Designing a minibinder against ribonuclease P protein component 2

The target is ribonuclease P protein component 2.

Target sequence: MKGLKNLPLSLRERKRYIAFKIIPEEGEDFTYSDLQAGIWNTLLDFLGEYGVSRTSFWLMKDCWDEGQKMGILRCNHKSIDVVLTSLGMIDRLGDNRITFKILNITGTINSIKKKNYCSFKG

Starting minibinder sequence: DDELLYRLRLLFSLVNAALFPEEDNNDNDYYEKAEKYKNLEELIEAMKKQADEIEEKIKKVEGSPKAKLYKKLAKKYKKKIKKVEEEAKQ

Here is the predicted structure of the unmutated complex.
């Protein structure tokens, strides 16, 4: 009998955290709003609204480091490949040509904090 | 030049991560794996091999929504390789 309580861990949604850095080709800056729109529009273009919802995608605003251009996003473990592929399709944020650099992929937010990819400000 | 090589290593590393995501690896070495290609010619050859790997991924996910995404990635990636090869010759 399969209910939520009896689902194996591999069938339950597991979260993954992807730490990334934005590497610009030009010196112009971009806003967090540009980042959010760039990622969101790319995901919607490829997956549609339902497809994006199935990834459990979340851009973690509280982890965005404006000075280092480093951020963290969350998705379920089965969607890592489509999320990373979508990031690879992004050439620009606003008018700035950029490339995503993948820093780490972890199962817990604590692993990312231990590596200092995210400085929470209280 | 060195700037082009750096940017291509970044792209190579991101695509490699997308093709072979390593969960629970706290020290993700995707960029370091790209550094083993010492010059543009070696990296271009590695990128061509990645394009083949994307095509294999498409076969594995044929019939799923992912197939369309990987087809777009393959087209973009091949176009980038061709452009870089043309620039490298001149």
């Amino acid at each position: 009998m399969k209910g939520l309580k009896n689902l194996p861990l591999s069938l339950r949604e597991r979260k993954r955290y992807i730490a990334f850095k934005i590497i610009p080709e030009e010196g112009e800056d971009f806003t967090y709003s540009d980042l959010q729109a760039g990622i969101w529009n790319t995901l919607l273009d490829f997956l549609g609204e339902y497809g994006v919802s199935r990834t459990s995608f979340w851009l973690m605003k509280d982890c965005w480091d404006e000075g280092q251009k480093m951020g963290i996003l969350r998705c379920n473990h089965k969607s890592i490949d489509v999320v990373l592929t979508s990031l690879g399709m992004i050439d620009r944020l606003g008018d700035n040509r950029i490339t995503f650099k993948i820093l780490n992929i972890t199962g817990t937010i604590n692993s990312i904090k231990k590596k200092n990819y995210c400085s929470f400000k209280g | 030049d060195d700037e082009l090589l750096y940017r291509l290593r970044l792209l190579f590393s991101l695509v490699n991560a997308a093709l072979f995501p390593e969960e629970d690896n706290n020290d993700n070495d995707y960029y370091e794996k790209a550094e083993k290609y010492k010059n543009l010619e070696e990296l271009i050859e590695a990128m061509k091999k990645q394009a083949d790997e994307i095509e294999e991924k498409i076969k594995k996910v044929e019939g799923s929504p992912k197939a369309k995404l990987y087809k777009k990635l393959a087209k973009k990636y091949k176009k980038k390789i061709k452009k870089v090869e043309e620039e490298a010759k001149q």

Every structure and outcome here comes from computer prediction, with nothing measured in a laboratory.

1. With glutamine in place of Asp27, in the binder's short strand, predicted binding is about the same. The aspartate only grazes target Lys115, and the longer, neutral glutamine grazes target Leu103 and Asn104 instead. One marginal contact appears to substitute for another, and the starting sequence remains the working design.

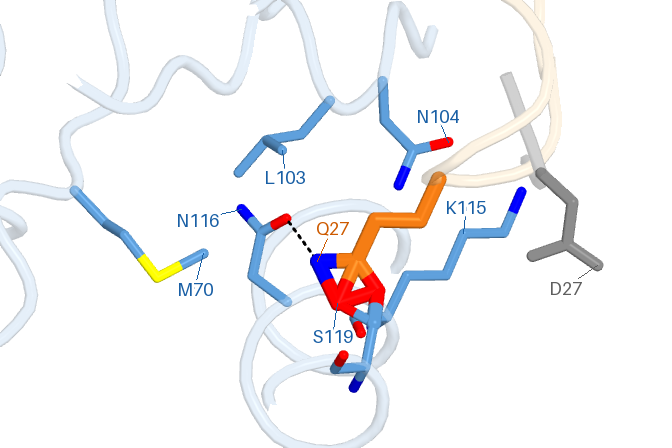
Glutamine (new side chain, orange) in place of binder Asp27 (old side chain, gray), with target residues including Leu103, Asn104 and Lys115 in blue. In every panel, a dashed line is a polar contact in that particular model; the description keeps to bonds found in a majority of the models.

2. A variant with asparagine in place of Tyr6 and leucine in place of Asn25 is predicted to bind more weakly. In the binder's first helix, Tyr6 rests against target Ile23, a contact the small, polar asparagine does not keep. Position 25 stays peripheral, but its loop neighbors Pro21 and Glu23 leave target Ile80 and Arg16. Either edit could be responsible.

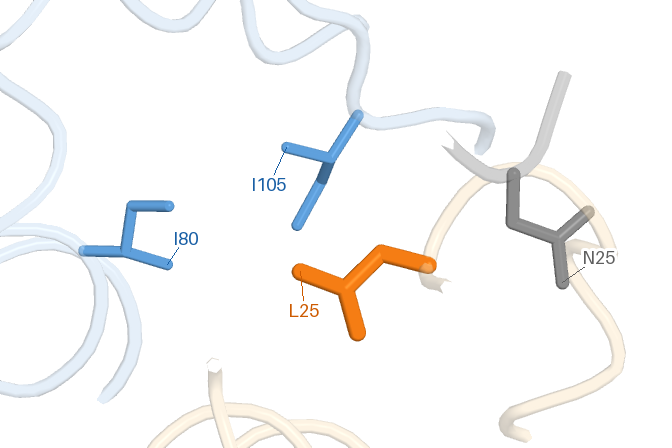
Leucine in place of binder Asn25, with target Ile80 and Ile105.

3. Valine in place of Arg7, together with glycine in place of Glu23, weakens predicted binding. Arg7, in the first helix, forms a salt bridge with target Glu25, while the binder's Glu23 lies against target Arg16. Neither replacement holds a contact, and the binder docks differently, perhaps because two long side chains that complement the target's charges are gone.

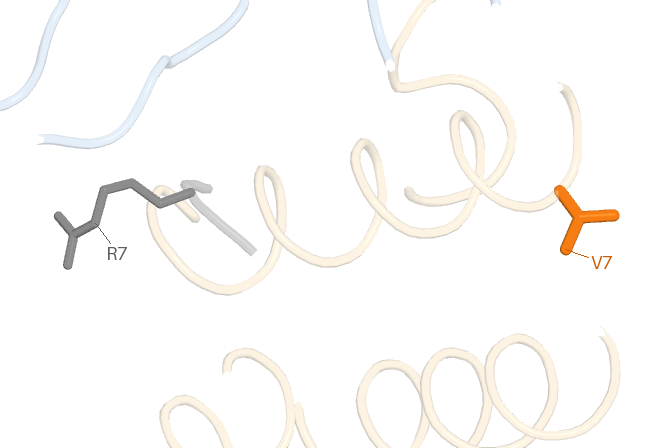
Valine in place of binder Arg7, with the two binders superimposed.

4. The variant carrying aspartate in place of Glu23 and alanine in place of Lys57 is predicted to bind more weakly. Aspartate keeps the negative charge but scarcely reaches target Arg16. In the third helix, alanine removes the salt bridge from Lys57 to target Asp81. Both losses are plausible costs, and this pairing cannot separate them.

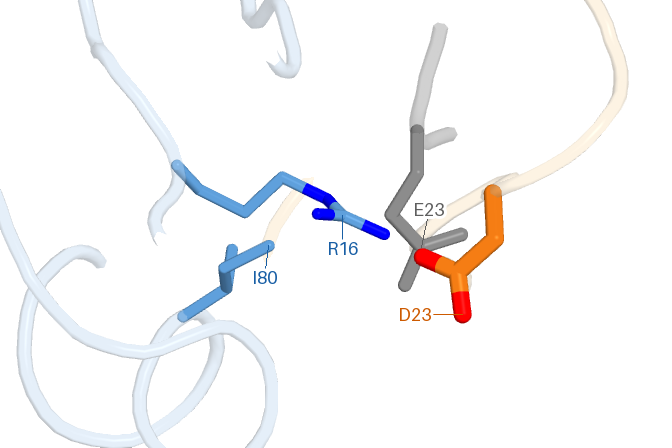
Aspartate in place of binder Glu23, with target Arg16 and Ile80.

5. With histidine in place of Ala18, the binder is predicted to bind far more weakly. The alanine's methyl group projects from the first helix onto Leu84 in a target helix, whereas the variant cannot be placed reliably on the target. The likely explanation is that these closely apposed helices leave no room for a ring.

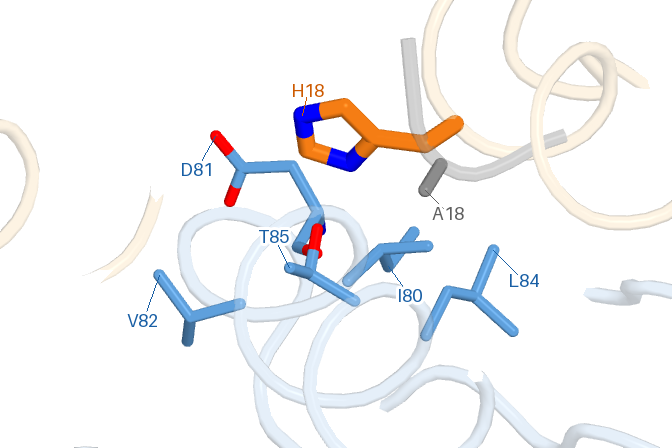
Histidine in place of binder Ala18, overlaid on the working design's pose beside target Asp81, Leu84 and Thr85.

6. Histidine in place of Tyr6 gives weaker predicted binding. The packing against target Ile23 disappears, and the binder adopts another orientation in which histidine just brushes target Asp81. Since this edit stands alone, it suggests that a smaller, more polar ring is a poor substitute for tyrosine here.

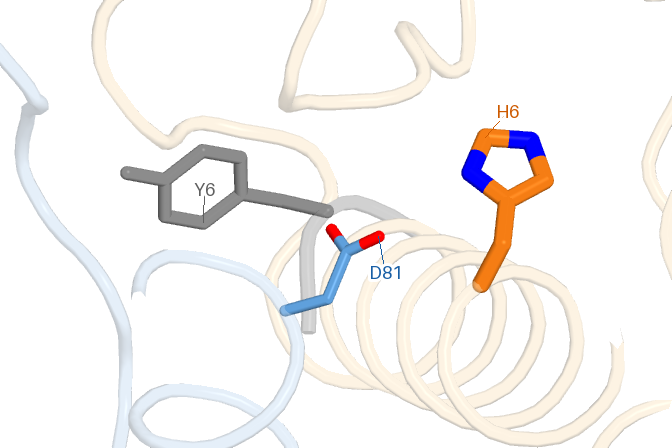
Histidine in place of binder Tyr6, with the binders superimposed near target Asp81.

7. Combining arginine in place of Tyr70 with leucine in place of Lys72 yields a variant predicted to bind far more weakly. Both positions lie in the fourth helix. Tyr70 hydrogen-bonds to target Asp81 and lies against it and Thr85, while Lys72 leans on target Phe46. No dependable arrangement emerges for the variant, so its contacts cannot show which edit is costly.

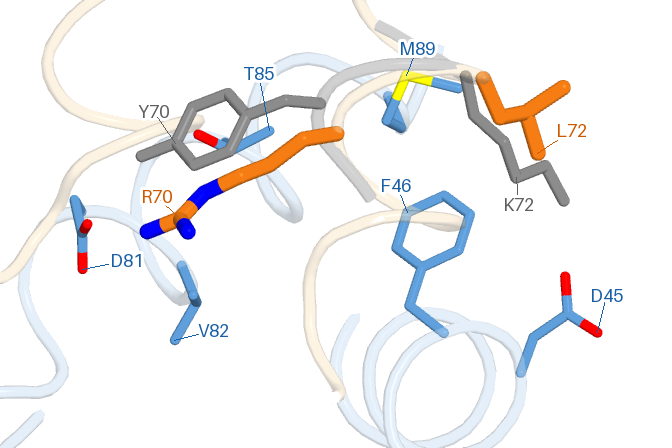
Arginine in place of binder Tyr70 and leucine in place of Lys72, overlaid on the working design's pose beside target Phe46, Asp81 and Thr85.

8. With aspartate in place of Glu23 as its only edit, the binder is predicted to bind more weakly. This loop position no longer maintains contact with target Arg16, presumably because the side chain is one methylene shorter. The shortening is thus costly even with the binder's Lys57 intact: conserving a charge need not conserve an interaction.

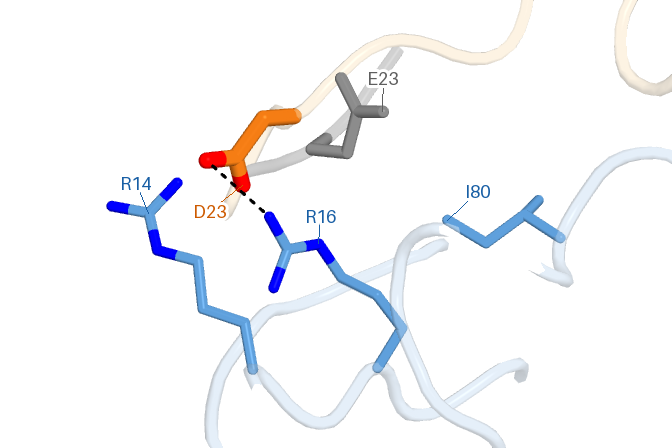
Aspartate in place of binder Glu23, with target Arg14, Arg16 and Ile80.

9. Lysine in place of Asn25 and alanine in place of Leu69 leave predicted binding essentially unchanged. Leu69, in the fourth helix, nestles against target Phe46, Val82 and Thr85, which alanine only skims. The lysine extends a faint contact with target Asn104 to Ile105, Thr106 and Lys115. Either the leucine's bulk is dispensable or the edits offset each other, and neither is kept.

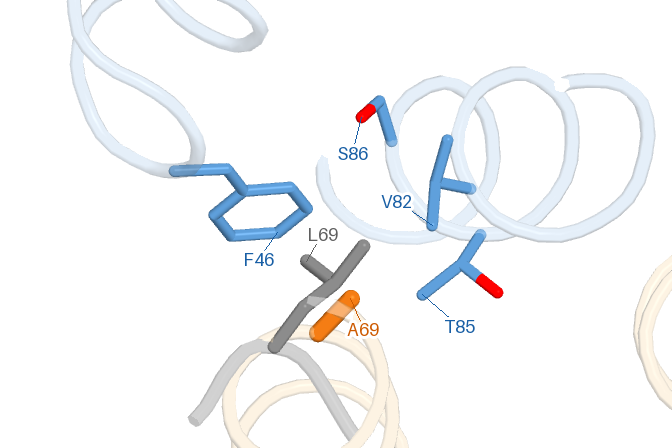
Alanine in place of binder Leu69, with target Phe46, Val82 and Thr85.

10. A variant with asparagine in place of Arg7 and tryptophan in place of Asn28 is predicted to bind far more weakly. In the working design, Arg7 pairs with target Glu25, and Asn28 sits lightly along the target strand from Leu103 to Ile105. The variant has no well-defined placement. Loss of the charge pair, crowding beside the strand, or both could explain this.

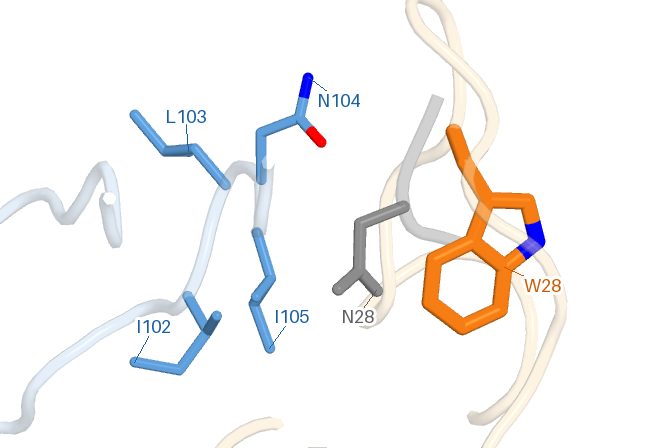
Tryptophan in place of binder Asn28, overlaid on the working design's pose beside target Ile102 through Ile105.

11. Arginine in place of Tyr70, now by itself, makes predicted binding far weaker. Arginine does form a salt bridge with target Asp81, and the fourth helix gains contacts with target Asp45 and Phe46. However, the tyrosine's packing is lost, and binder Tyr6, Glu23 and Tyr31 part from target Ile23, Arg16 and Lys101. The ring seems to seat the whole binder in a way that a new charge pair cannot.

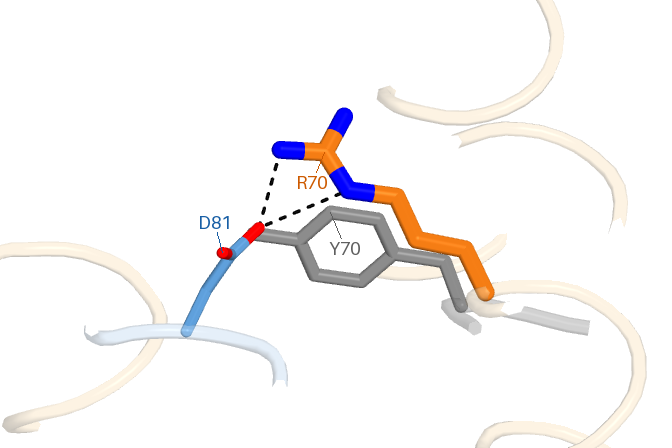
Arginine in place of binder Tyr70, with the binders superimposed near target Asp81.

12. With tryptophan in place of Glu22, the design is predicted to bind more weakly. This loop glutamate hardly meets target Ile105, and tryptophan finds no lasting partner. The binder shifts, separating its Glu23, Tyr31 and Lys76 from target Arg16, Lys101 and Met89. A bulky edit at the margin can apparently disturb packing well beyond its own position.

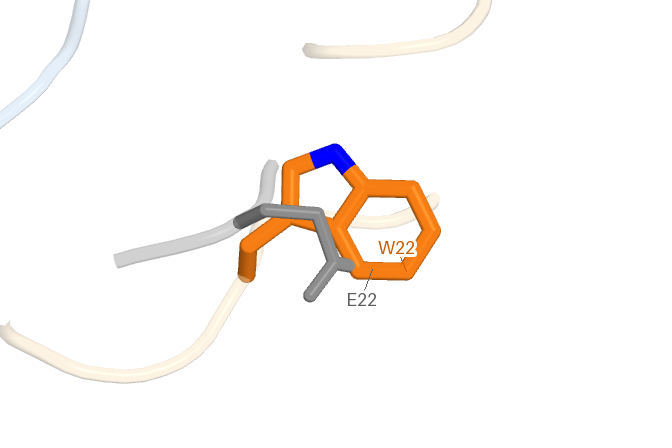
Tryptophan in place of binder Glu22, seen close up.

13. With alanine in place of Lys72, the design is predicted to bind more tightly. Alanine preserves the contact with target Phe46 and adds one with Met89, and a methyl group plausibly suits this nonpolar patch better than a long, charged side chain. The gain comes although binder Pro21, Glu23 and Tyr30 lose their packing against target Ile80, Arg16 and Ile102. This variant becomes the working design.

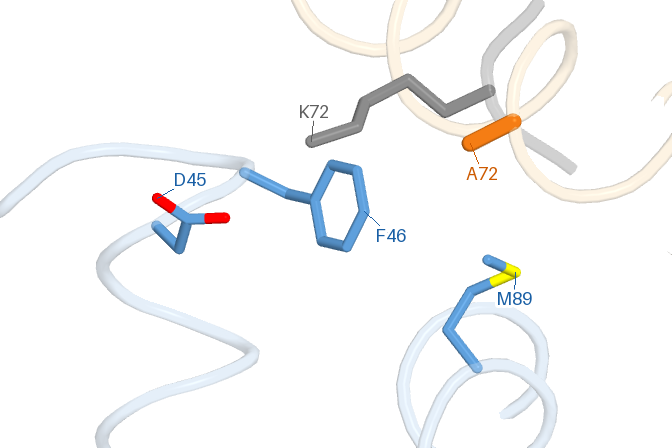
Alanine in place of binder Lys72, with target Asp45, Phe46 and Met89.

14. Tyrosine in place of Ala18 produces a variant predicted to bind far more weakly. The fit against target Leu84 is lost, and tyrosine makes no persistent contact. As the binder moves, its Arg7 loses a hydrogen bond to the backbone of target Pro24, and its Leu10 and Leu14 leave target Ile23 and Leu87. As with histidine, the ring is probably too large.

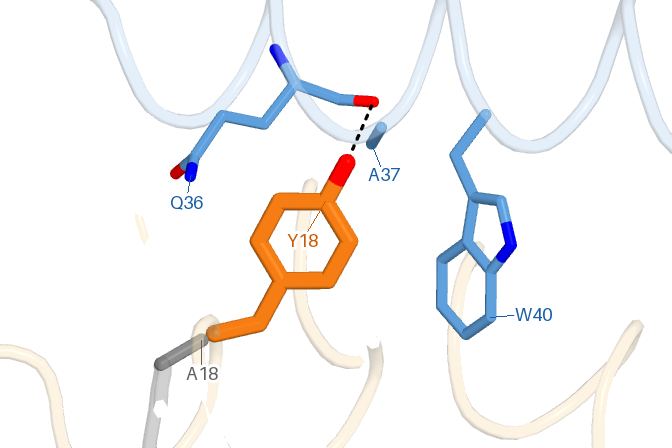
Tyrosine in place of binder Ala18, with the binders superimposed near target Gln36, Ala37 and Trp40.

15. Lysine in place of Tyr6, paired with histidine in place of Leu69, lowers predicted affinity. The binder sits differently, and lysine only grazes target Asp81, whereas tyrosine meets target Ile23. Histidine retains target Phe46 and hydrogen-bonds to Asp45 but gives up Val82 and Thr85. The new polar contact apparently fails to repay the lost packing, though neither edit is isolated.

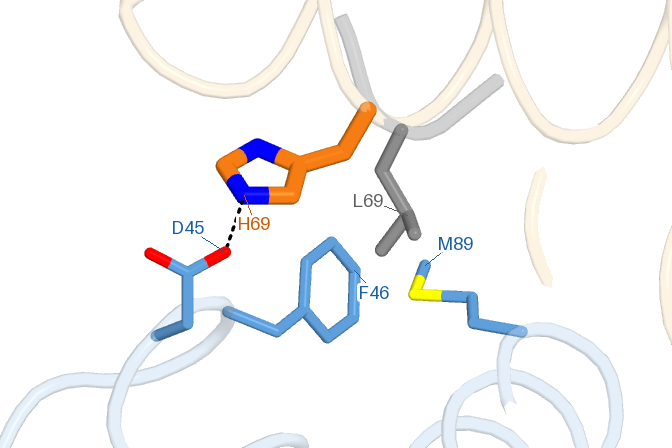
Histidine in place of binder Leu69, with the binders superimposed near target Asp45, Phe46 and Met89.

16. A variant with asparagine in place of Asp29 and tryptophan in place of Tyr31 is predicted to bind more tightly. Asp29 has no regular partner, while asparagine lightly meets target Leu103 and Asn104. In the second helix, tryptophan lies against target Lys101 as tyrosine does, offering a broader ring. Binder Asn28 also gains a backbone hydrogen bond with target Ile105, suggesting better pairing of the two strands. The edits share the credit, and both enter the working design.

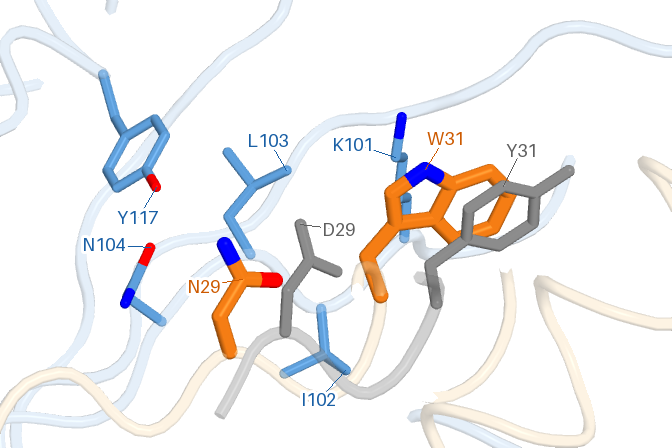
Asparagine in place of binder Asp29 and tryptophan in place of Tyr31, with target Lys101, Leu103 and Asn104.

17. With arginine in place of Tyr6 and glutamine in place of Leu19, both in the first helix, the binder is predicted to bind more weakly. Tyr6 by now only skims target Ile23 and Lys101, and arginine skims Ile23 alone. Glutamine turns a slight contact with target Thr85 into a hydrogen bond. However, binder Leu14 moves from target Ile102 to Phe100, and binder Asn28 loses its backbone bond to target Ile105, which may outweigh that gain.

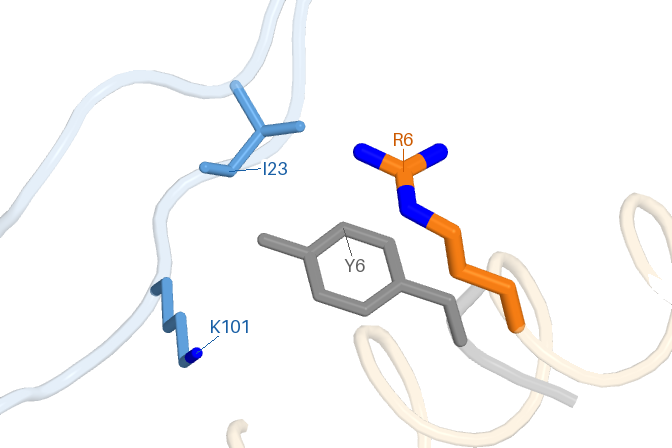
Arginine in place of binder Tyr6, with target Ile23 and Lys101.

18. Valine in place of Asn28 and isoleucine in place of Tyr30 give about the same predicted binding. Valine keeps the backbone bond to target Ile105. Where Tyr30 rests on that residue alone, isoleucine spans target Ile102 through Ile105 and makes a backbone bond with Leu103. Binder Tyr6 also gains a hydrogen bond to target Lys101. These richer contacts do not explain the unchanged outcome, and the working design stays as it is.

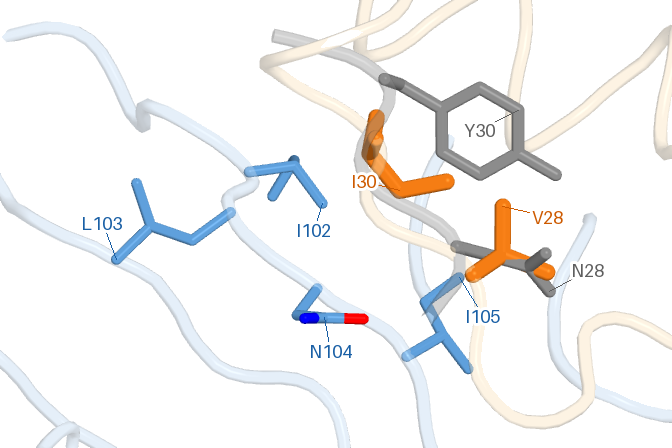
Valine in place of binder Asn28 and isoleucine in place of Tyr30, with target Ile102 through Ile105.

19. The variant with glycine in place of Ala17 and valine in place of Asn28 is predicted to bind more tightly. Position 17, in the first helix, stays in light contact with target Ile80, Leu84 and Ile105, and valine retains the backbone bond to Ile105. Binder Asn29 gains a hydrogen bond to target Asn104, and binder Tyr30 a backbone bond to target Leu103. The binder's Leu14 reaches target Leu84, although its Leu10 leaves target Ile23. Glycine may allow a closer approach and valine may favor the strand conformation, but neither is tested alone. Both are kept.

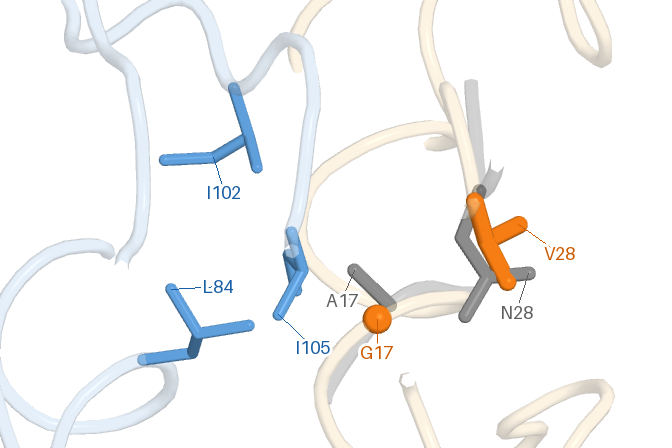
Glycine in place of binder Ala17 and valine in place of Asn28, with target Leu84, Ile102 and Ile105.

Variant 19 is the best design overall. It carries Gly17, Val28, Asn29, Trp31 and Ala72, and it is predicted to bind far more tightly than the starting design, through a confidently modelled interface.

Final sequence: DDELLYRLRLLFSLVNGALFPEEDNNDVNYWEKAEKYKNLEELIEAMKKQADEIEEKIKKVEGSPKAKLYKALAKKYKKKIKKVEEEAKQ

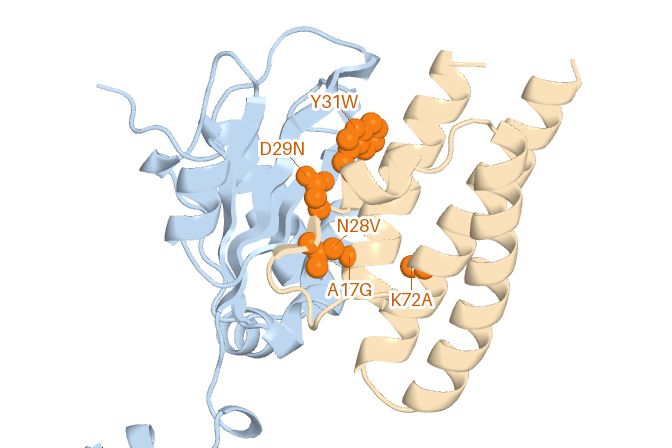
The final complex, with the target in pale blue, the binder in pale orange and the side chains that differ from the start as orange spheres.

The predictions favor a binder that covers the target's nonpolar surface with closely fitted aliphatic side chains. Binder Leu10 meets target Thr99 and Lys101, and binder Leu14 sits among target Leu84, Leu87, Gly88 and Ile102. The fourth helix's Leu69, Ala72 and Leu73 together cover target Phe46, Val82, Thr85 and Met89. Alanine is preferred to a ring at binder position 18 and to lysine at 72.

They also favor backbone pairing with the target strand at Leu103 and Ile105, supplied by binder Asp27, Val28 and Tyr30. Alongside it, the amide of binder Asn29 bonds to target Asn104, and the broad ring of binder Trp31 covers target Lys101 and Leu103. Polar partners complete the site. Target Asp81 receives a hydrogen bond from binder Tyr70 and a salt bridge from Lys66, while target Asp91 pairs with binder Lys76. The binder's Asp24 meets target Arg14 and Arg16, and its Asp27 meets target Lys115.

The edits most clearly disfavored are bulky rings at binder position 18 and arginine in place of Tyr70. Histidine at 6, tryptophan at 22 and aspartate at 23 each carry a smaller predicted cost in the starting design. An added hydrogen bond or salt bridge is not expected to help when it comes at the expense of the surrounding packing or strand pairing.